# Designing a minibinder against a GNAT acetyltransferase

An arginine projects from a helix of our target, a GNAT family acetyltransferase from Nocardioides. It offers a binder both a charged tip and a hydrocarbon stem to lean on.

Target sequence: MLVELATHENSAHAVQASTEAWRRMLAHPAVVVLIAYVGEQPVGYVSGIRQLNLWVGEDIFAMDDLYVRAKARDRGIGGRLMAALAEFAAESDLLVTWGVREDNDAGHRFYRRLGATLRTKIVASWQPHAYRAYLDARS

Starting binder, 67 residues: MIIIIIIIIQVEPDDDGTPVVVLNAIVYVIDDDGDEDIYRYVVPADVDKLEKPISITIERLSSRRRR

Co-folded model of the target and the binder:
């Protein structure tokens, strides 16, 4: 049975790709996905991974960004998704963490209304091609 | 009347420890006055059966507007 996960702009084609994503989800049981519908229309989602955080010394929930379709944004969908996420997190008192773009002012206001603490930090990434180049240069 | 459904998809071990996809649903039924009723459902899902859509039907058998 195929769960109808039709996300924002990726309709039936995204659902077919989701079959492989579902198989990966079973290989990674820490993944949680929440999808909001108005009637039969998918209008938003949030997802993330429960993981051990070495700084906290406990499990946390590392959330992806919350997405709500533009035509559904005045219906409280974001708040309902976050409330459902909070209920999930409350089962184990999980810290929920996520990133938000610096230029997303509406997101900042929304998350502050939830009681989230926002702070700026630089996030770095090191792609395989770059660290391989670094290793080659050392030799 | 507005119906909002939140589907929560996660993997849980069954009694044998086998990973099983579990669907939880929170259904909000909001009337024209803004009054809200909340219903919660659990739907066990086999991963092999995820190839077809799951339909969630709001039925009036037990939870609709009864006292």
């Amino acid at each position: 049975m195929l769960v109808e996960l039709a996300t924002h702009e990726n309709s039936a084609h995204a659902v077919q790709a989701s079959t492989e994503a579902w198989r990966r989800m079973l290989a990674h049981p820490a993944v949680v996905v929440l999808i909001a519908y108005v009637g039969e229309q998918p209008v938003g989602y949030v997802s993330g991974i429960r993981q051990l955080n070495l700084w906290v010394g406990e499990d946390i929930f590392a959330m992806d960004d919350l997405y709500v379709r533009a035509k559904a944004r005045d219906r409280g969908i974001g708040g309902r998704l976050m409330a459902a996420l909070a209920e999930f997190a409350a089962e184990s008192d999980l810290l929920v963490t996520w990133g938000v773009r610096e230029d997303n002012d509406a997101g900042h206001r929304f998350y502050r209304r939830l009681g989230a603490t926002l702070r700026t930090k630089i996030v770095a990434s090191w792609q395989p091609h770059a660290y391989r180049a670094y290793l080659d240069a050392r030799s | 009347m507005i119906i909002i459904i939140i589907i929560i998809i996660q993997v849980e071990p069954d009694d044998d420890g086998t990973p099983v996809v579990v669907l939880n649903a929170i259904v909000y039924v909001i009337d024209d006055d803004g009054d809200e009723d909340i219903y919660r459902y659990v739907v066990p899902a086999d991963v092999d059966k995820l190839e077809k859509p799951i339909s969630i039907t709001i039925e009036r058998l037990s939870s609709r507007r009864r006292r």

Every structure and outcome here is a computed prediction, and none was measured in a laboratory.

That arginine is target R80. Below, target residues are marked as such, and all others are the binder's. At the start, I4, I6 and Y28 rest against target R80, while E36 pairs with its charge. The binder's first strand extends a target sheet, with I3, I5, I7 and I9 making backbone hydrogen bonds to target G39, Y37, I35 and V33. Each step applies several swaps to the incumbent, the best design so far.

## 1. L23D/E36G/E51D/I54F

L23D/E36G/E51D/I54F is predicted to bind far worse and is dropped. E36 and E51 form salt bridges with target R80 and R23 in the incumbent, and I54 meets target M1. The variant cannot be placed reliably, so we cannot tell which swap matters.

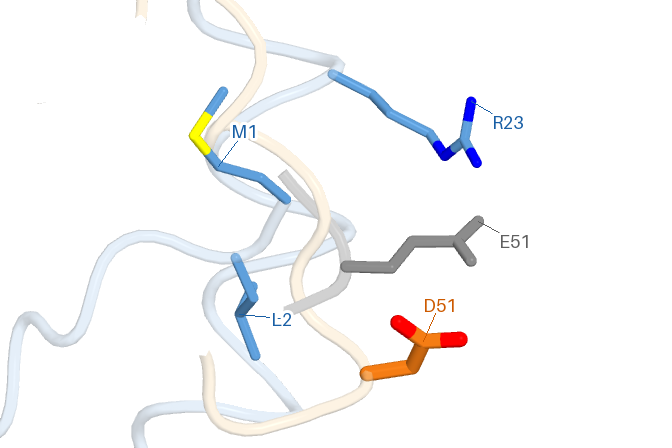
E51D overlaid on the earlier pose near target M1, L2 and R23, with the old side chain gray, the new one orange and target residues blue. In every panel, a dashed line is a polar contact in that particular model; the text counts only contacts that most of the models share.

## 2. Y28I/E51L/P53A

Y28I/E51L/P53A leaves predicted affinity about level, and the incumbent stays. Isoleucine, like tyrosine, lies against target R80. Leucine gives up the bridge to target R23, but the binder shifts and D48 takes it over, which may compensate.

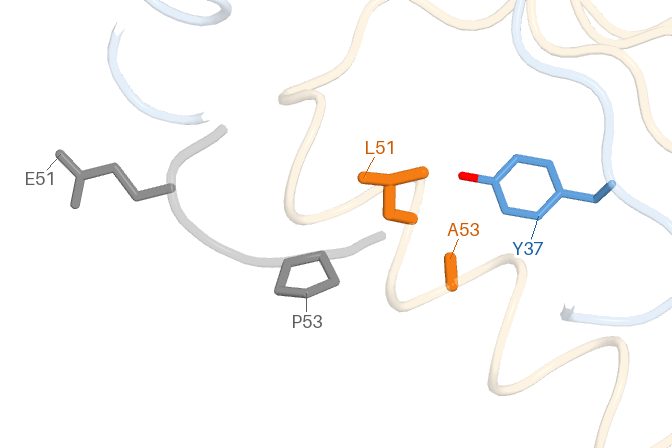
E51L/P53A near target Y37, with the old binder overlaid on the new pose.

## 3. E36M/D48K/E51Q

E36M/D48K/E51Q is predicted to impair binding severely and is discarded. It removes the acids paired with target R80 and R23 and adds a lysine. Poorer charge matching is plausible, though no dependable pose emerges to check this.

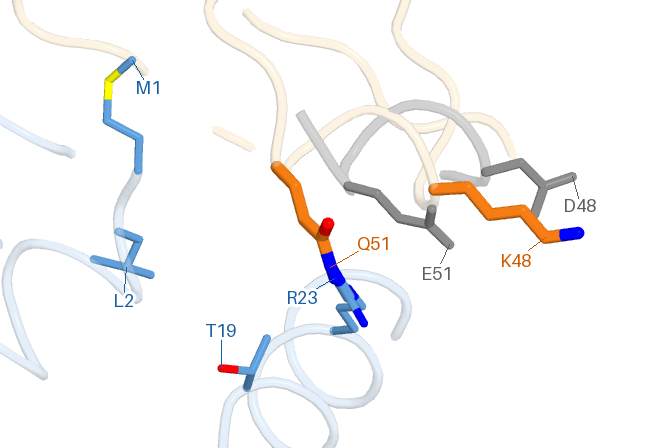
E51Q/D48K with target M1, L2, T19 and R23.

## 4. I3V/I7M/E36L/K52L

With I3V/I7M/E36L/K52L, predicted affinity is lower, so the incumbent stands. Two sheet-pairing positions change, and leucine cannot form E36's bridge to target R80. Methionine generally favors strands less than isoleucine does, but the new contacts are uncertain.

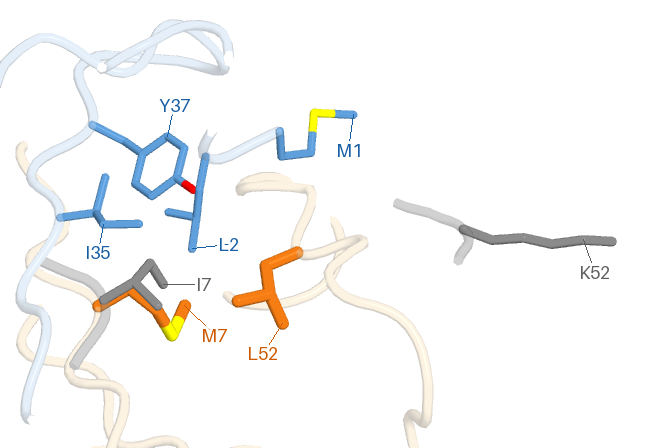
I7M/K52L with target M1, L2, I35 and Y37.

## 5. I5T/E51M/S55P/S62V

I5T/E51M/S55P/S62V is predicted to improve binding and becomes the incumbent. Threonine, branched like isoleucine and suited to strands, keeps the backbone bond to target Y37 and now also nestles against it. M51 trades the salt bridge for glancing contact with target V3 and T19, while P55 and V62 make no lasting contact. No swap can be credited alone.

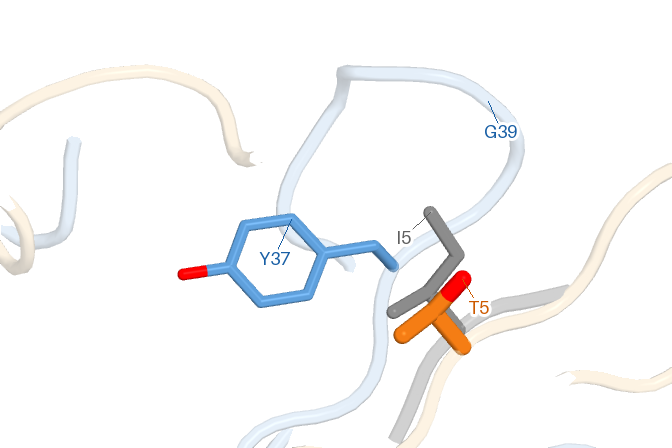
I5T with target Y37 and G39.

## 6. V11A/Y28R/L50K

Predicted affinity is far lower for V11A/Y28R/L50K, which is dropped. Alanine shortens the side chain that meets target P29, and arginine puts a positive charge at a position facing target R80. Either might hurt, but the variant's placement is unresolved.

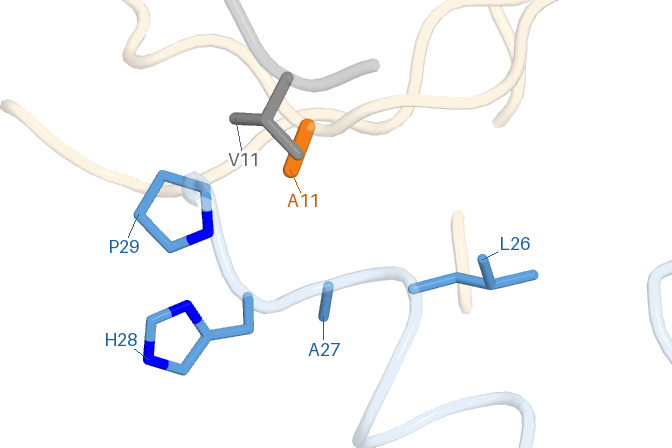
V11A with target L26, A27, H28 and P29.

## 7. I6M/I8L/P53L

I6M/I8L/P53L is predicted to bind about as well and is not kept. In a shifted pose, positions 6 and 8 leave target L34: M6 sits among target A36, R80, L81 and A84, and L8 reaches target V32 and F88. One set of hydrophobic contacts seems to substitute for another.

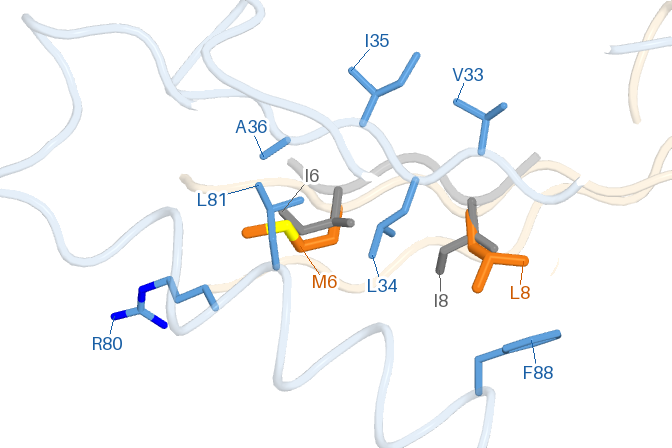
I6M/I8L with target V33, L34, I35, A36, R80, L81 and F88.

## 8. I6F/I8V/I9V/D48M

I6F/I8V/I9V/D48M is predicted to diminish binding sharply and is rejected. Phenylalanine may crowd the space by target L34, A36 and L81. The valines offer less hydrophobic surface, and methionine cannot keep D48's bridge to target R23. Without a trustworthy pose, these explanations remain guesses.

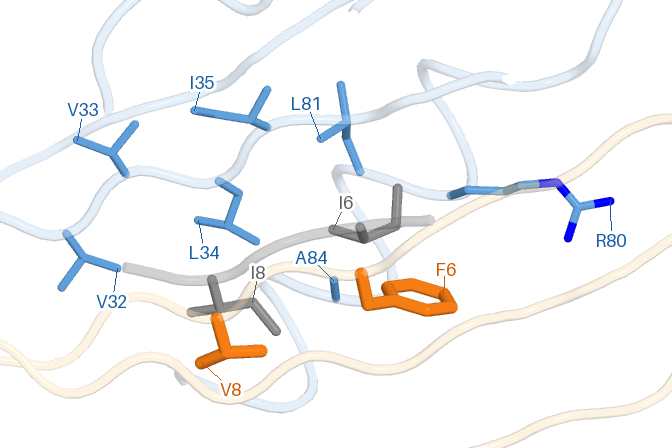
I6F/I8V overlaid on the earlier pose near target V32, V33, L34, I35, R80, L81 and A84.

## 9. Y28I/P44K/P53A

Predicted affinity is higher with Y28I/P44K/P53A, the new incumbent. I28 still leans on target R80, while K44 and A53 make no stable contact. The binder shifts, bringing P55 onto target T19 and W22 and T57 onto target P42, as I9's side chain leaves target V33. Y28I/P53A also appears in the neutral step 2, so context seems to matter.

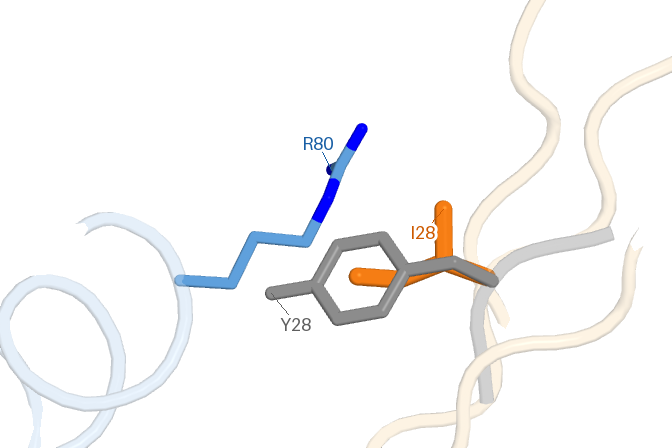
Y28I with target R80.

## 10. K52R/I54R/R67K

K52R/I54R/R67K makes little difference to predicted binding and is set aside. Position 54 loses target L26, and the shifted binder gives up contacts with target W22 and P42. The contacts do not explain why this costs so little.

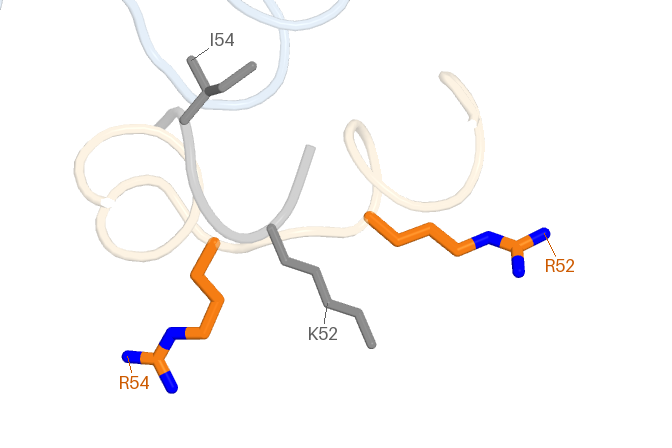
I54R/K52R, with the old binder overlaid on the new pose and no target residue nearby.

## 11. I4V/V11L/E36D

I4V/V11L/E36D is predicted to bind much worse and is dropped. V4 keeps target I77 but no longer reaches target R80. D36 retains the salt bridge, and L11 settles against target A27, H28 and P29. Shortening position 4 may be costly, although contacts gained elsewhere leave the size of the drop unexplained.

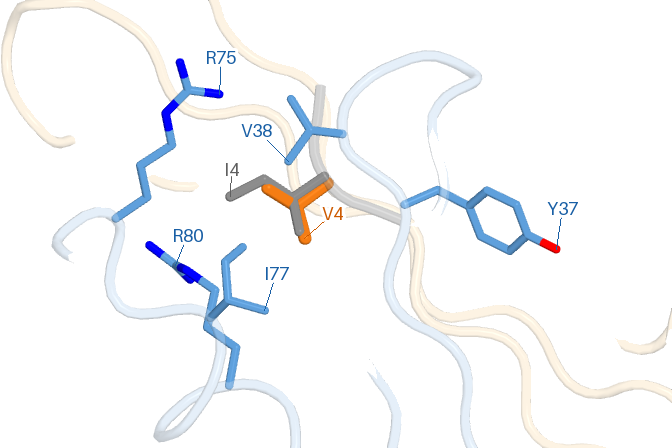
I4V with target Y37, V38, R75, I77 and R80.

## 12. I28K/E36Q/R67K

Predicted affinity holds steady with I28K/E36Q/R67K, and the incumbent remains. Q36 loses the bridge to target R80, and K28 lies against that arginine despite their like charges. New contacts from I58 to target L26, V33 and I35 may offset this. The bridge appears dispensable in this setting.

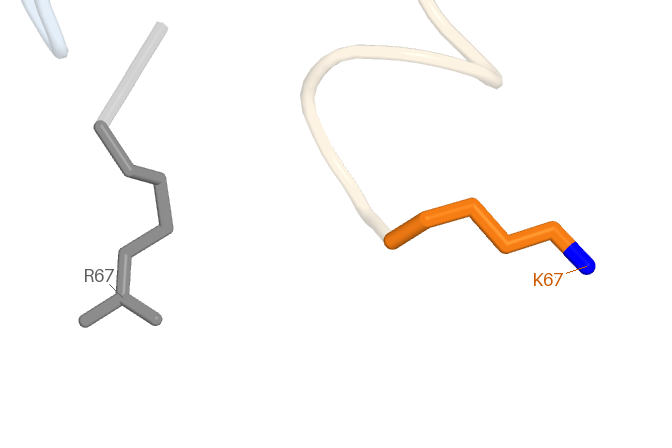
R67K, with the old binder overlaid on the new pose and no target residue nearby.

## 13. I2Y/S63R/R66S/R67Q

I2Y/S63R/R66S/R67Q leaves predicted binding essentially unchanged and is not adopted. Position 2 only grazes target V38 and R75 with either side chain, and the other three have no regular target partner before or after.

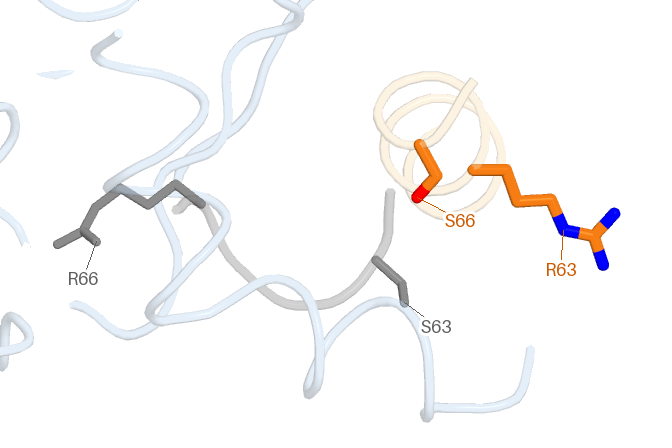
R66S/S63R, with the old binder overlaid on the new pose and no target residue nearby.

## 14. I6F/I30Y/R67D

I6F/I30Y/R67D is predicted to impair binding greatly and is discarded. I6 fits among target L34, A36, R80, L81 and A84. As in step 8, a variant with phenylalanine here finds no reliable pose, suggesting that a rigid ring fits poorly, though the swap is never tested alone.

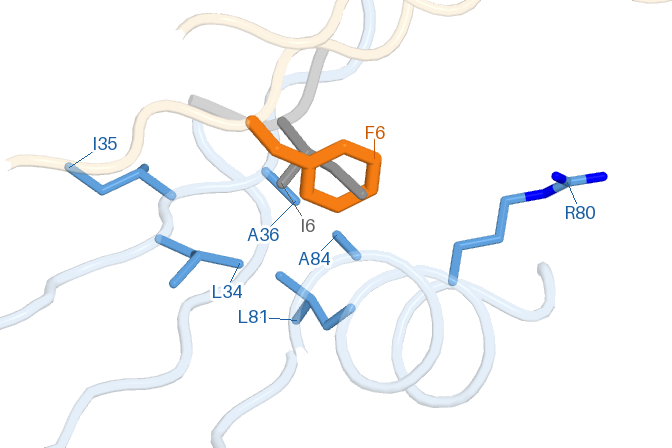
I6F with target L34, I35, A36, R80, L81 and A84.

## 15. D35N/V47I/D48E

D35N/V47I/D48E is predicted to boost binding and is carried forward. None of these positions holds a target contact before or after. The effect may be indirect: in the binder's helix, I58 gains target L26 and V33, and V62 gains target W22.

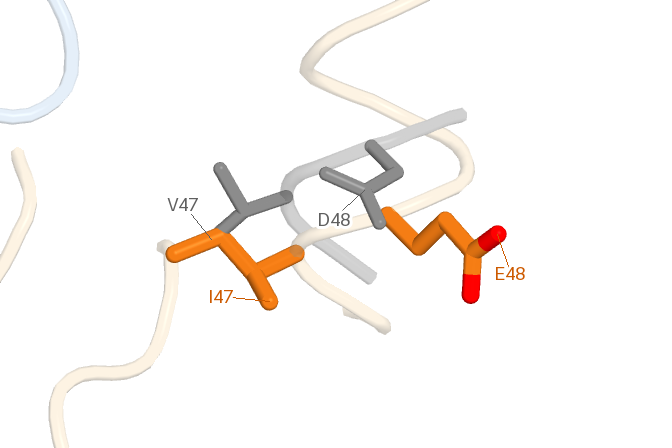
V47I/D48E, with no target residue close enough to draw.

## 16. Y41E/I56R/E59R

Y41E/I56R/E59R is predicted to bind better and takes over as incumbent. Position 59 moves from target S18 to target E40, whose charge may suit arginine, though no salt bridge appears. E41 and R56 have no steady partner. As the pose changes, I9 gains target W22, V11 and V21 close onto target L26, and M51 leaves target R23 and L26.

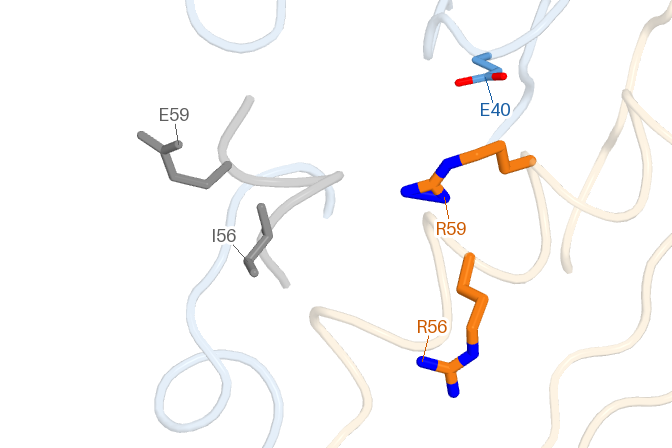
E59R/I56R near target E40, with the old binder overlaid on the new pose.

## 17. I28Y/E48D/I58V/L61S

For I28Y/E48D/I58V/L61S, predicted affinity is far lower, and the incumbent stays. V58 loses target Y37 and E40, Y28 merely brushes target R80, and I6, I7 and I9 each shed a contact. D48 keeps the bridge to target R23, so looser packing is the likelier cause.

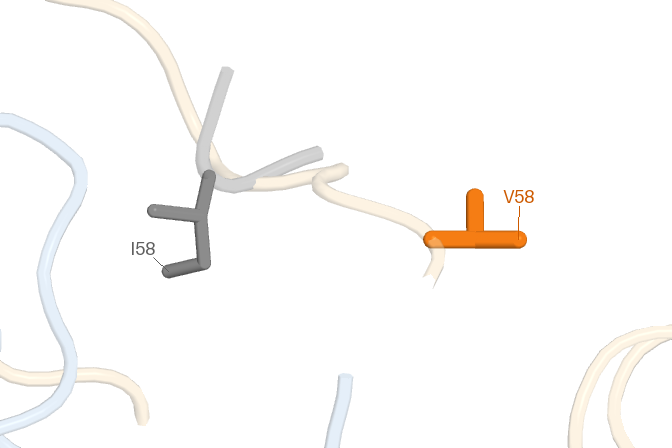
I58V, with the old binder overlaid on the new pose and no target residue nearby.

## 18. I6L/I9A/I30V

I6L/I9A/I30V is predicted to diminish binding steeply and is rejected. L6 misses target A84. A9 keeps its backbone bond and its contact with target W22, but its methyl group falls short of target V33 and I35. Strand pairing seems to need side-chain support.

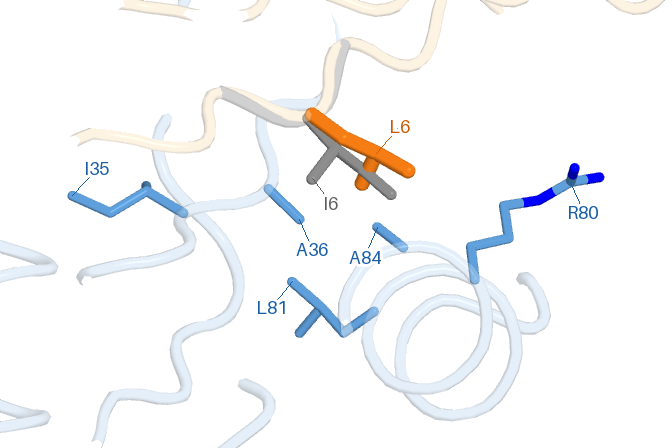
I6L with target I35, A36, R80, L81 and A84.

## 19. I7G/L50I/I58M

I7G/L50I/I58M is predicted to bind far worse and is dropped. Glycine preserves the backbone bond but has no side chain to cover target I35 and Y37, and may loosen the strand. The binder shifts, with position 50 moving from target W22 to target I35, and M58 landing on target S18, A21 and W22.

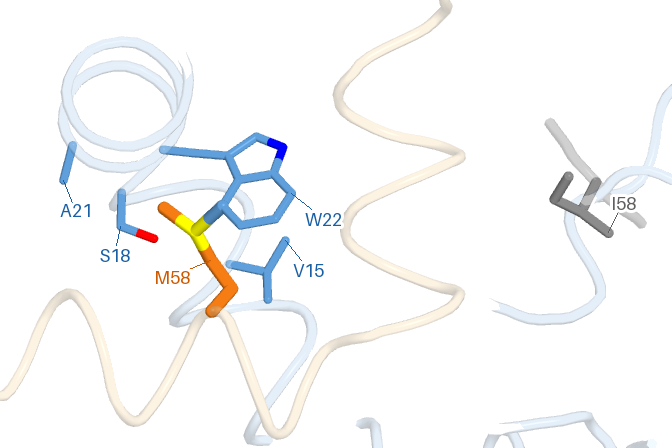
I58M near target V15, S18, A21 and W22, with the old binder overlaid on the new pose.

## What this target wants

The best design comes from step 16 and combines the swaps of steps 5, 9, 15 and 16. It is predicted to bind far better than the start, with a confidently modelled interface.

Final binder: MIIITIIIIQVEPDDDGTPVVVLNAIVIVIDDDGNEDIYREVVKADIEKLMKAIPRTIRRLVSRRRR

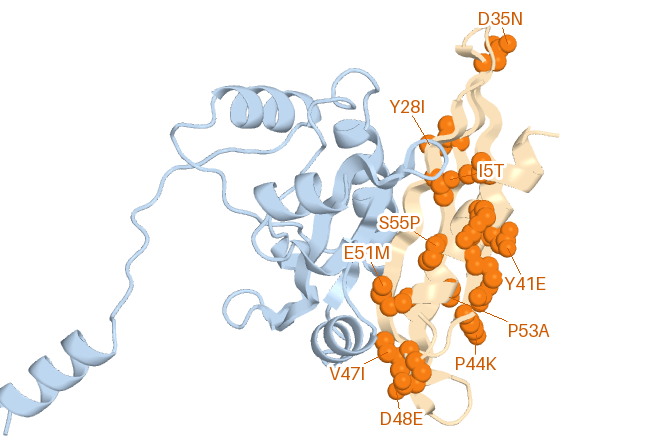
The final complex, with the target pale blue, the binder pale orange and side chains changed from the start as orange spheres.

The predictions favor a strand that pairs with the target sheet through positions 3, 5, 7 and 9, backed by branched hydrophobic side chains. I4 covers target I77 and R80, I6 fills the space by target A36, L81 and A84, and I8 meets target L34. On the other face, I7 and I9 cover target W22, V33, I35 and Y37, while threonine serves at position 5.

Around this strand, the favored design sets L50, M51 and I54 against target W22, I58 against target Y37, and I28 against target R80. E36, E48 and R40 supply opposite charges for target R80, R23 and E87, although the E36 bridge can be lost without a predicted penalty in one context.

Because swaps come in groups, the warnings are inferences. The predictions disfavor phenylalanine at 6, smaller side chains at 4, 7, 9 or 58, and removing the acids facing both target arginines at once.